# Side-chain replacements in a minibinder against a pyridoxamine 5'-phosphate oxidase family protein

An arginine on a β-strand stands out among the leucines, histidines and glutamates of this binding site. The target is a pyridoxamine 5'-phosphate oxidase family protein from Actinomycetota, and its partner is an 85-residue minibinder. All structures and binding outcomes here are computed predictions, and none comes from an assay.

Target sequence: MSIAVELSDLPDTLAPYPWGYLVTVGPDLRAHVLAVPTRFLGGTFLFEAGRSTRANAAARPEVTLVFPPIEPHGYSLLVDGSAVVHDAHIEVRPSTAVLHRPAITASE

Starting binder sequence: SNEKIEEFAEEIRKIVKGNYSEFNLEAIIEELKKLLEYAESKGKLDELIRLLKEGKEGEIKEEFGGLSQESISLVKIVIEALQKQ

Each variant makes one replacement in the template, the best design up to that point, and is compared with it. Residues belong to the binder unless assigned to the target.

## V75I

V75, in helix 5, has no steady contact with the target. The prediction for V75I is probably no real difference in affinity. Isoleucine makes no lasting contact either, so its extra methyl group presumably goes unused. Valine stays.

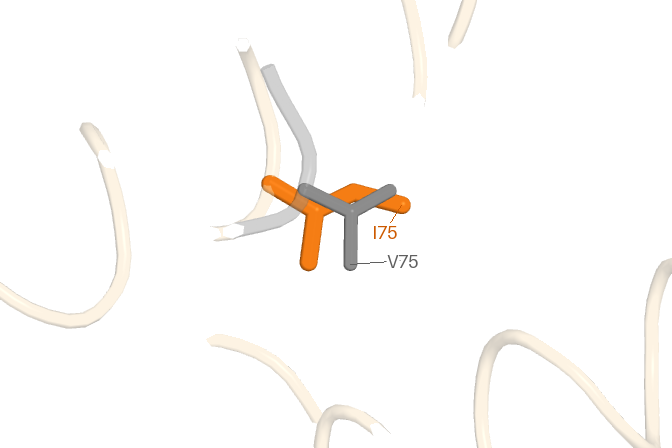
V75I, with no target residue near enough to draw; close-ups show old side chains in gray, new ones in orange and target residues in blue. Only one of the repeated predictions is pictured each time, with dashes for its possible hydrogen bonds; the text goes by what most predictions agree on, which may be fewer bonds.

## S21Y

The loop residue S21 hydrogen-bonds to target E91 through both backbone and side chain. S21Y weakens predicted binding. The variant cannot be placed reliably on the target, but a ring plausibly does not fit where a small hydroxyl sits. Serine stays.

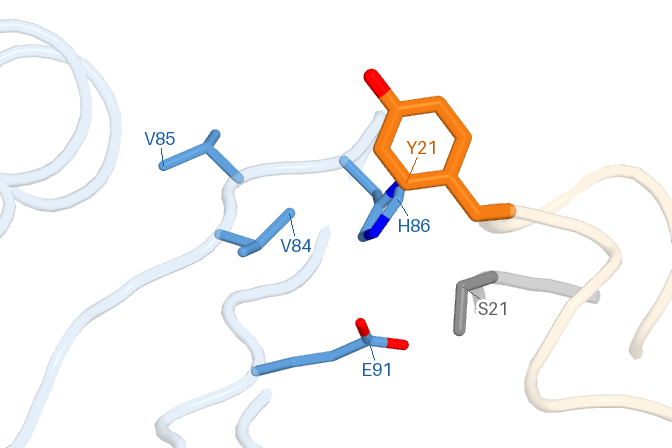
S21Y laid onto the template's pose, with target V84, V85, H86 and E91.

## N24A

N24, in helix 2, rests against target L46 and E91 and hydrogen-bonds to the latter. The modeled complex suggests that N24A tightens binding, and it becomes the template. Alanine only grazes those residues, while Y20 gains a hydrogen bond to target H89, and I28 and E70 settle against target L41. A smaller side chain may let the surrounding surfaces close together.

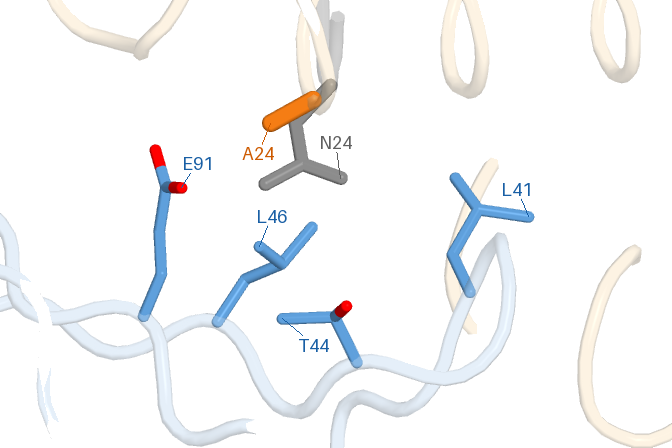
N24A, with target L41, T44, L46 and E91.

## S21Y alongside A24

In the new template, S21 retains its hydrogen bonds to target E91. Here the S21Y variant falls far below the template in predicted binding. Again no dependable pose emerges, and shrinking position 24 apparently makes no room for tyrosine.

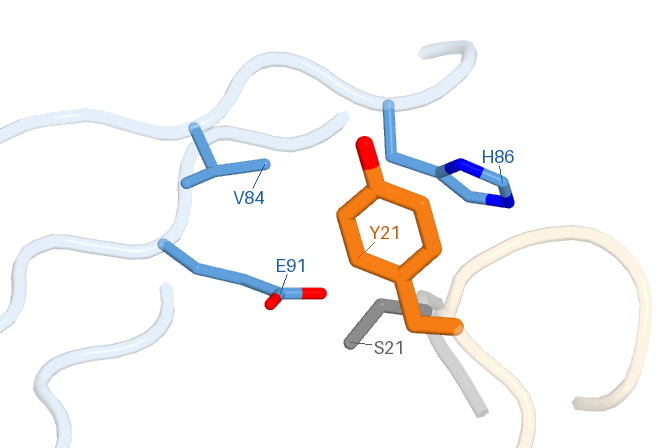
S21Y superimposed on the template's pose, with target V84, H86 and E91.

## S21R

S21R exchanges the serine bonded to target E91 for a long, positively charged side chain. The expected result is a large loss in affinity. The bound arrangement is uncertain; together with tyrosine, this suggests that size and hydrogen-bond geometry matter more here than complementary charge.

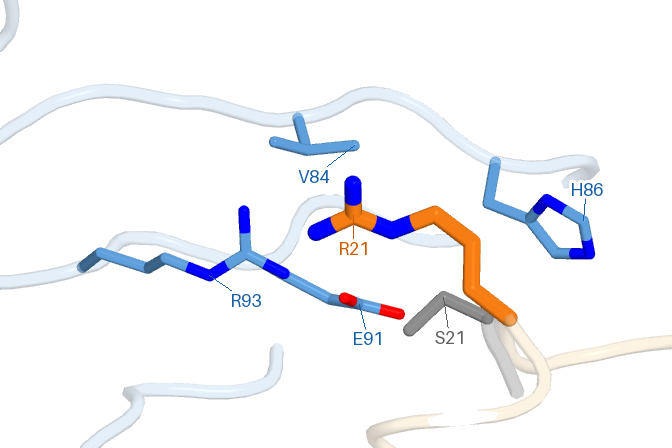
S21R laid onto the template's pose, with target H86, E91 and R93.

## A24H

A24 makes only light contact with target L46 and E91. A24H weakens predicted binding, so alanine stays. Histidine hydrogen-bonds to target T44 and E91 and lies against both and target L46, while F23 meets target G42. These added contacts do not explain the loss, although both asparagine and histidine may cost more in crowding or lost hydration than their bonds return.

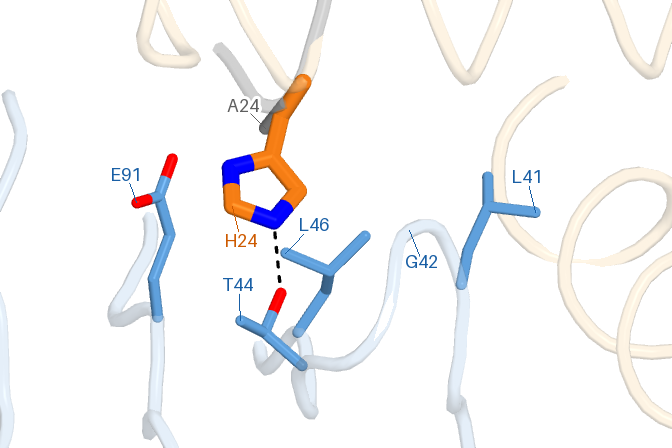
A24H, with target G42, T44, L46 and E91.

## Q69K

Q69, in helix 5, leans on P11 and L14 in a helical part of the target. Modeling suggests that Q69K loosens binding. Lysine's contacts cannot be assigned, but a full charge probably suits this nonpolar patch less than a neutral amide does.

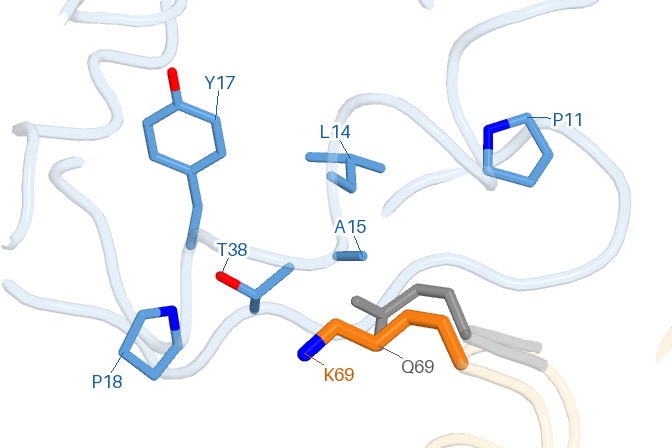
Q69K, with target P11, L14, A15 and T38.

## F23L

F23, in helix 2, brushes target G42, T44 and R93. The F23L variant parallels the template in predicted binding and is not carried forward. Leucine keeps only a glancing contact with target R93, consistent with a peripheral position where the ring contributes little.

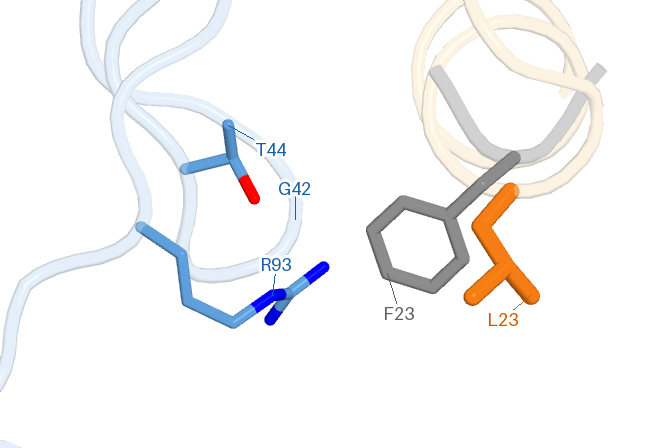
F23L, with target G42, T44 and R93.

## N19S

The loop residue N19 lies against target H89 and forms a backbone hydrogen bond to it. The prediction for N19S is a gain in affinity, making N24A/N19S the template. Serine keeps the bond and gives up the packing, so the contacts do not account for the gain. It may suit the loop's conformation better.

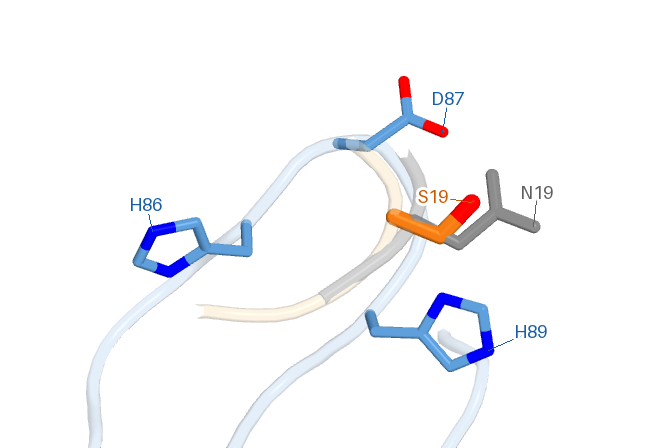
N19S, with target H86, D87 and H89.

## E70N

E70, in helix 5, sits against target P11 and L41. E70N greatly weakens predicted binding and leaves the pose unresolved. Asparagine is shorter and uncharged, so either lost reach toward these nonpolar residues or lost charge could be responsible.

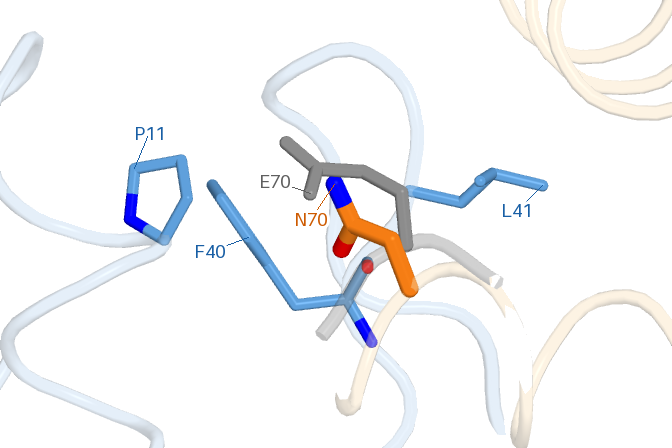
E70N, with target P11, F40 and L41.

## I77E

I77, also in helix 5, only skims target R39, L41 and L46. The modeling indicates that I77E loosens binding sharply, and it yields no trustworthy arrangement. A carboxylate beside the target's leucines probably pays a penalty for shedding water that the nearby arginine cannot offset. Light contact need not mean that a position is free to vary.

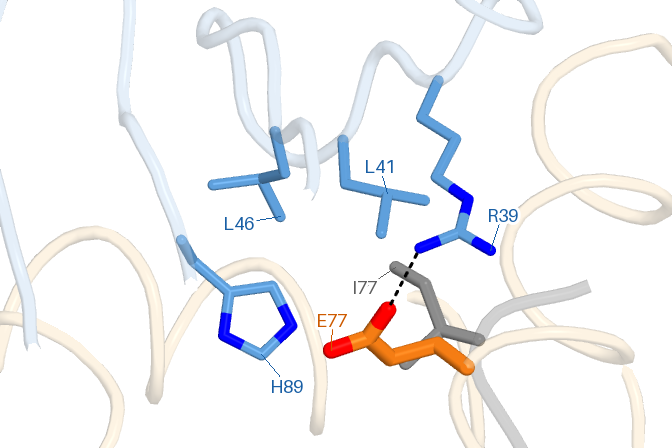
I77E, with target R39, L41, L46 and H89.

## E70F

E70F puts an aromatic ring where glutamate meets target P11 and L41. This variant underperforms the template by a wide margin in computed binding, and its placement is unclear. Hydrophobicity alone seems insufficient: asparagine and phenylalanine both lack glutamate's charge and its slender, flexible reach.

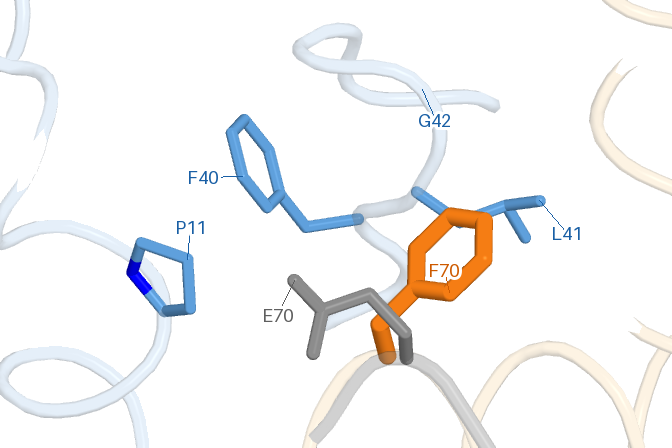
E70F laid onto the template's pose, with target P11, F40, L41 and G42.

## E80W

E80, in helix 5, forms a salt bridge with target R39 but lies near the like-charged target E48. A large loss in affinity is predicted for E80W. Tryptophan hydrogen-bonds to target E48 and rests on it and target H89, and S21 gains a backbone bond to target H86. However, the original salt bridge disappears, as do K84's salt bridge to target E48, S19's backbone bond to target H89 and Q69's contact with target L14. The charge pairs likely contribute more than the ring can replace.

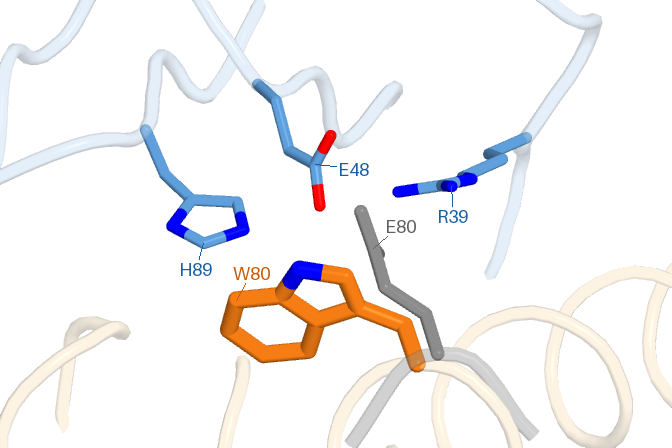
E80W, with target R39, E48 and H89.

## E31S

E31, in helix 2, lies against target L41. E31S weakens predicted binding severely. Serine still touches that leucine, while Q69 loses contact with target L14. These changes hardly explain so large an effect, though a shifted binder or the lost negative charge may contribute.

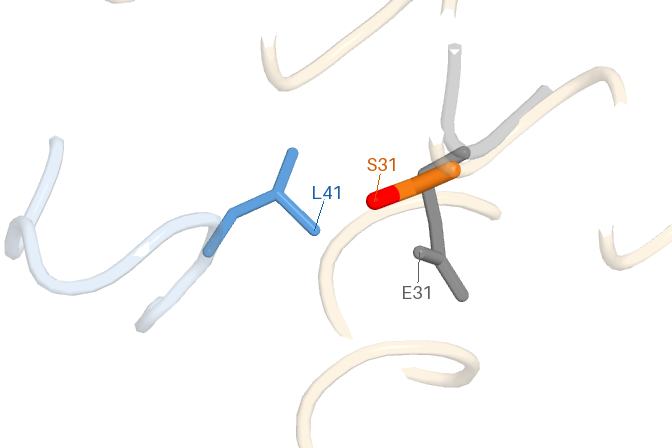
E31S, with target L41.

## K76Q

K76, in helix 5, presses against target R39. The modeled complex suggests that K76Q tightens binding, and the template becomes N24A/N19S/K76Q. Glutamine hydrogen-bonds to target R39, and G18 gains a backbone bond to target H86. Relief of repulsion between neighboring positive charges is a likely cause.

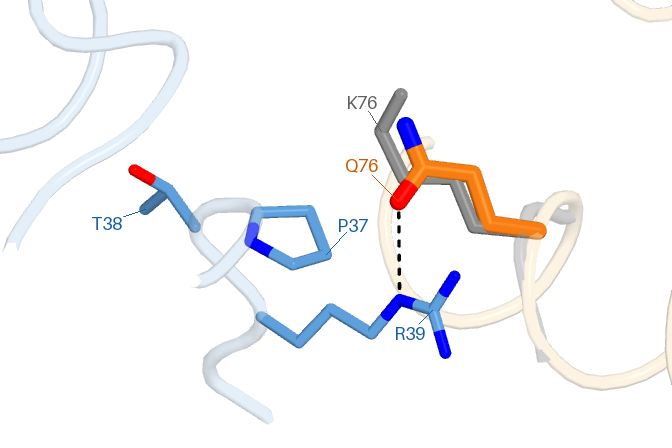
K76Q, with target P37, T38 and R39.

## Q76M

Q76 hydrogen-bonds to target R39. The Q76M variant roughly matches the template in predicted binding, so glutamine stays. Methionine lies against the arginine without that bond, which suggests that removing lysine's charge matters more than the hydrogen bond itself.

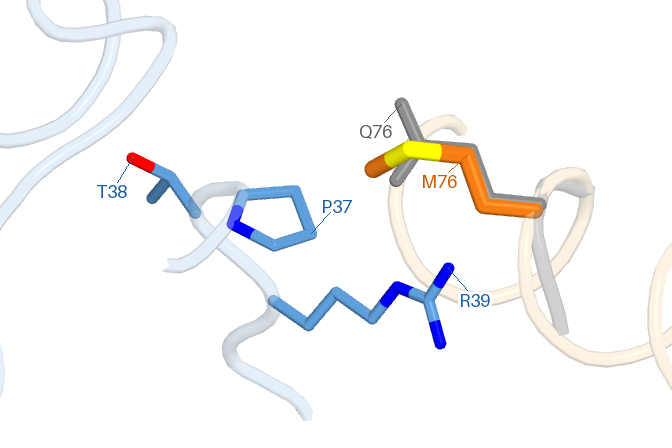
Q76M, with target P37, T38 and R39.

## Y20R

The loop residue Y20 rests on target H89, hydrogen-bonds to it, and makes a backbone bond to target H86. Y20R is expected to cause a large loss in affinity. Arginine keeps both interactions with target H89, and F23 meets target G42, but the backbone bonds from positions 18 and 20 to target H86 vanish. The tyrosine ring may hold the loop in register.

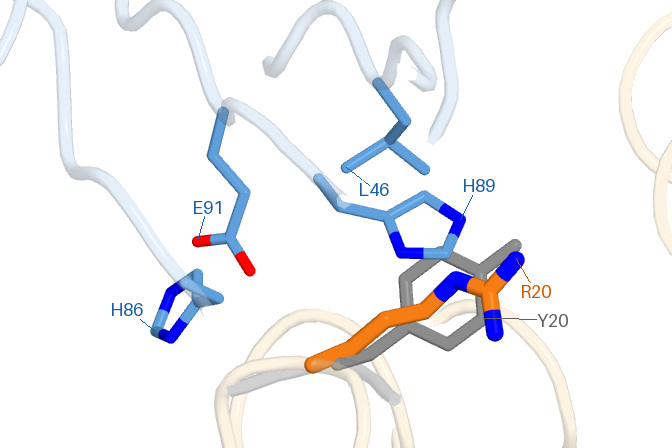
Y20R, with target L46, H86, H89 and E91.

## Y20L

Y20L puts a branched, nonpolar side chain in place of the tyrosine that engages target H86 and H89. It greatly weakens predicted binding. Leucine still touches target H89, and F23 again meets target G42, but position 20 loses its hydrogen bonds to both histidines. Neither arginine's polarity nor leucine's hydrophobicity appears to substitute for a ring bearing a hydroxyl.

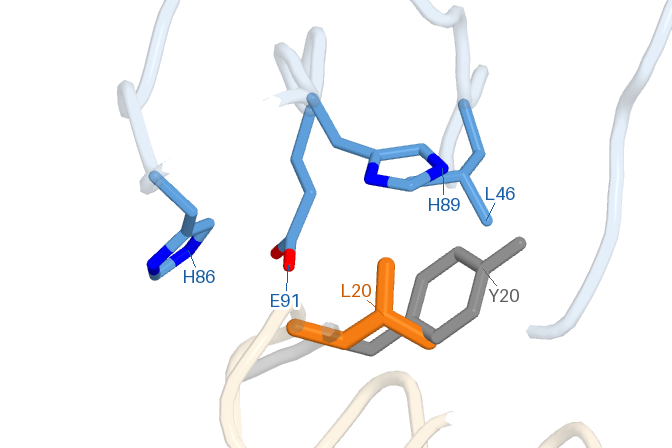
Y20L, with target L46, H86, H89 and E91.

## N19S/N24A/K76Q

The best design overall carries N19S/N24A/K76Q. It is predicted to bind far better than the starting design, and its interface is modeled with confidence.

Final binder sequence: SNEKIEEFAEEIRKIVKGSYSEFALEAIIEELKKLLEYAESKGKLDELIRLLKEGKEGEIKEEFGGLSQESISLVQIVIEALQKQ

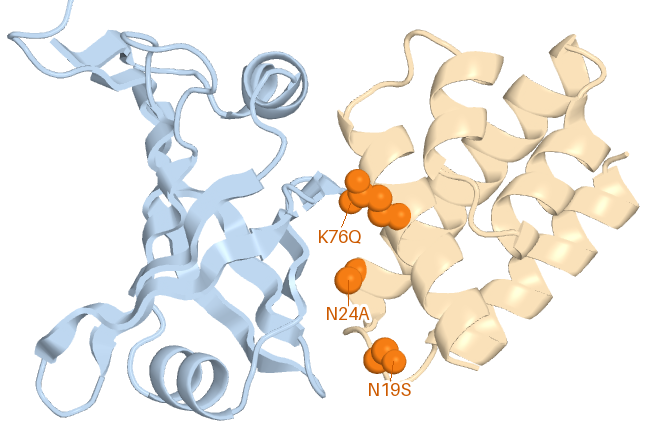
The final complex, with the target in pale blue, the binder in pale orange and the side chains of N19S/N24A/K76Q as orange spheres.

The predictions favor a binder whose loop, from G18 to S21, hydrogen-bonds through its backbone to target H86, H89 and E91, with serines at 19 and 21 flanking tyrosine at 20. In helix 2 they favor a small alanine at 24, with I28 and a glutamate at 31 against target L41.

In helix 5, the favored design has Q69 and S73 bonded to the backbone of target T38 and F40 respectively, glutamate at 70 against target P11 and L41, and nonpolar isoleucine at 77. Target R39 is best met by a neutral residue at 76 and glutamate at 80, while K84 pairs with target E48. Positions 23 and 75 tolerate the conservative replacements tried.

The predictions disfavor bulk at 21 or 24, positive charge at 69 or 76, negative charge at 77, and giving up Y20 or the glutamates at 31, 70 and 80.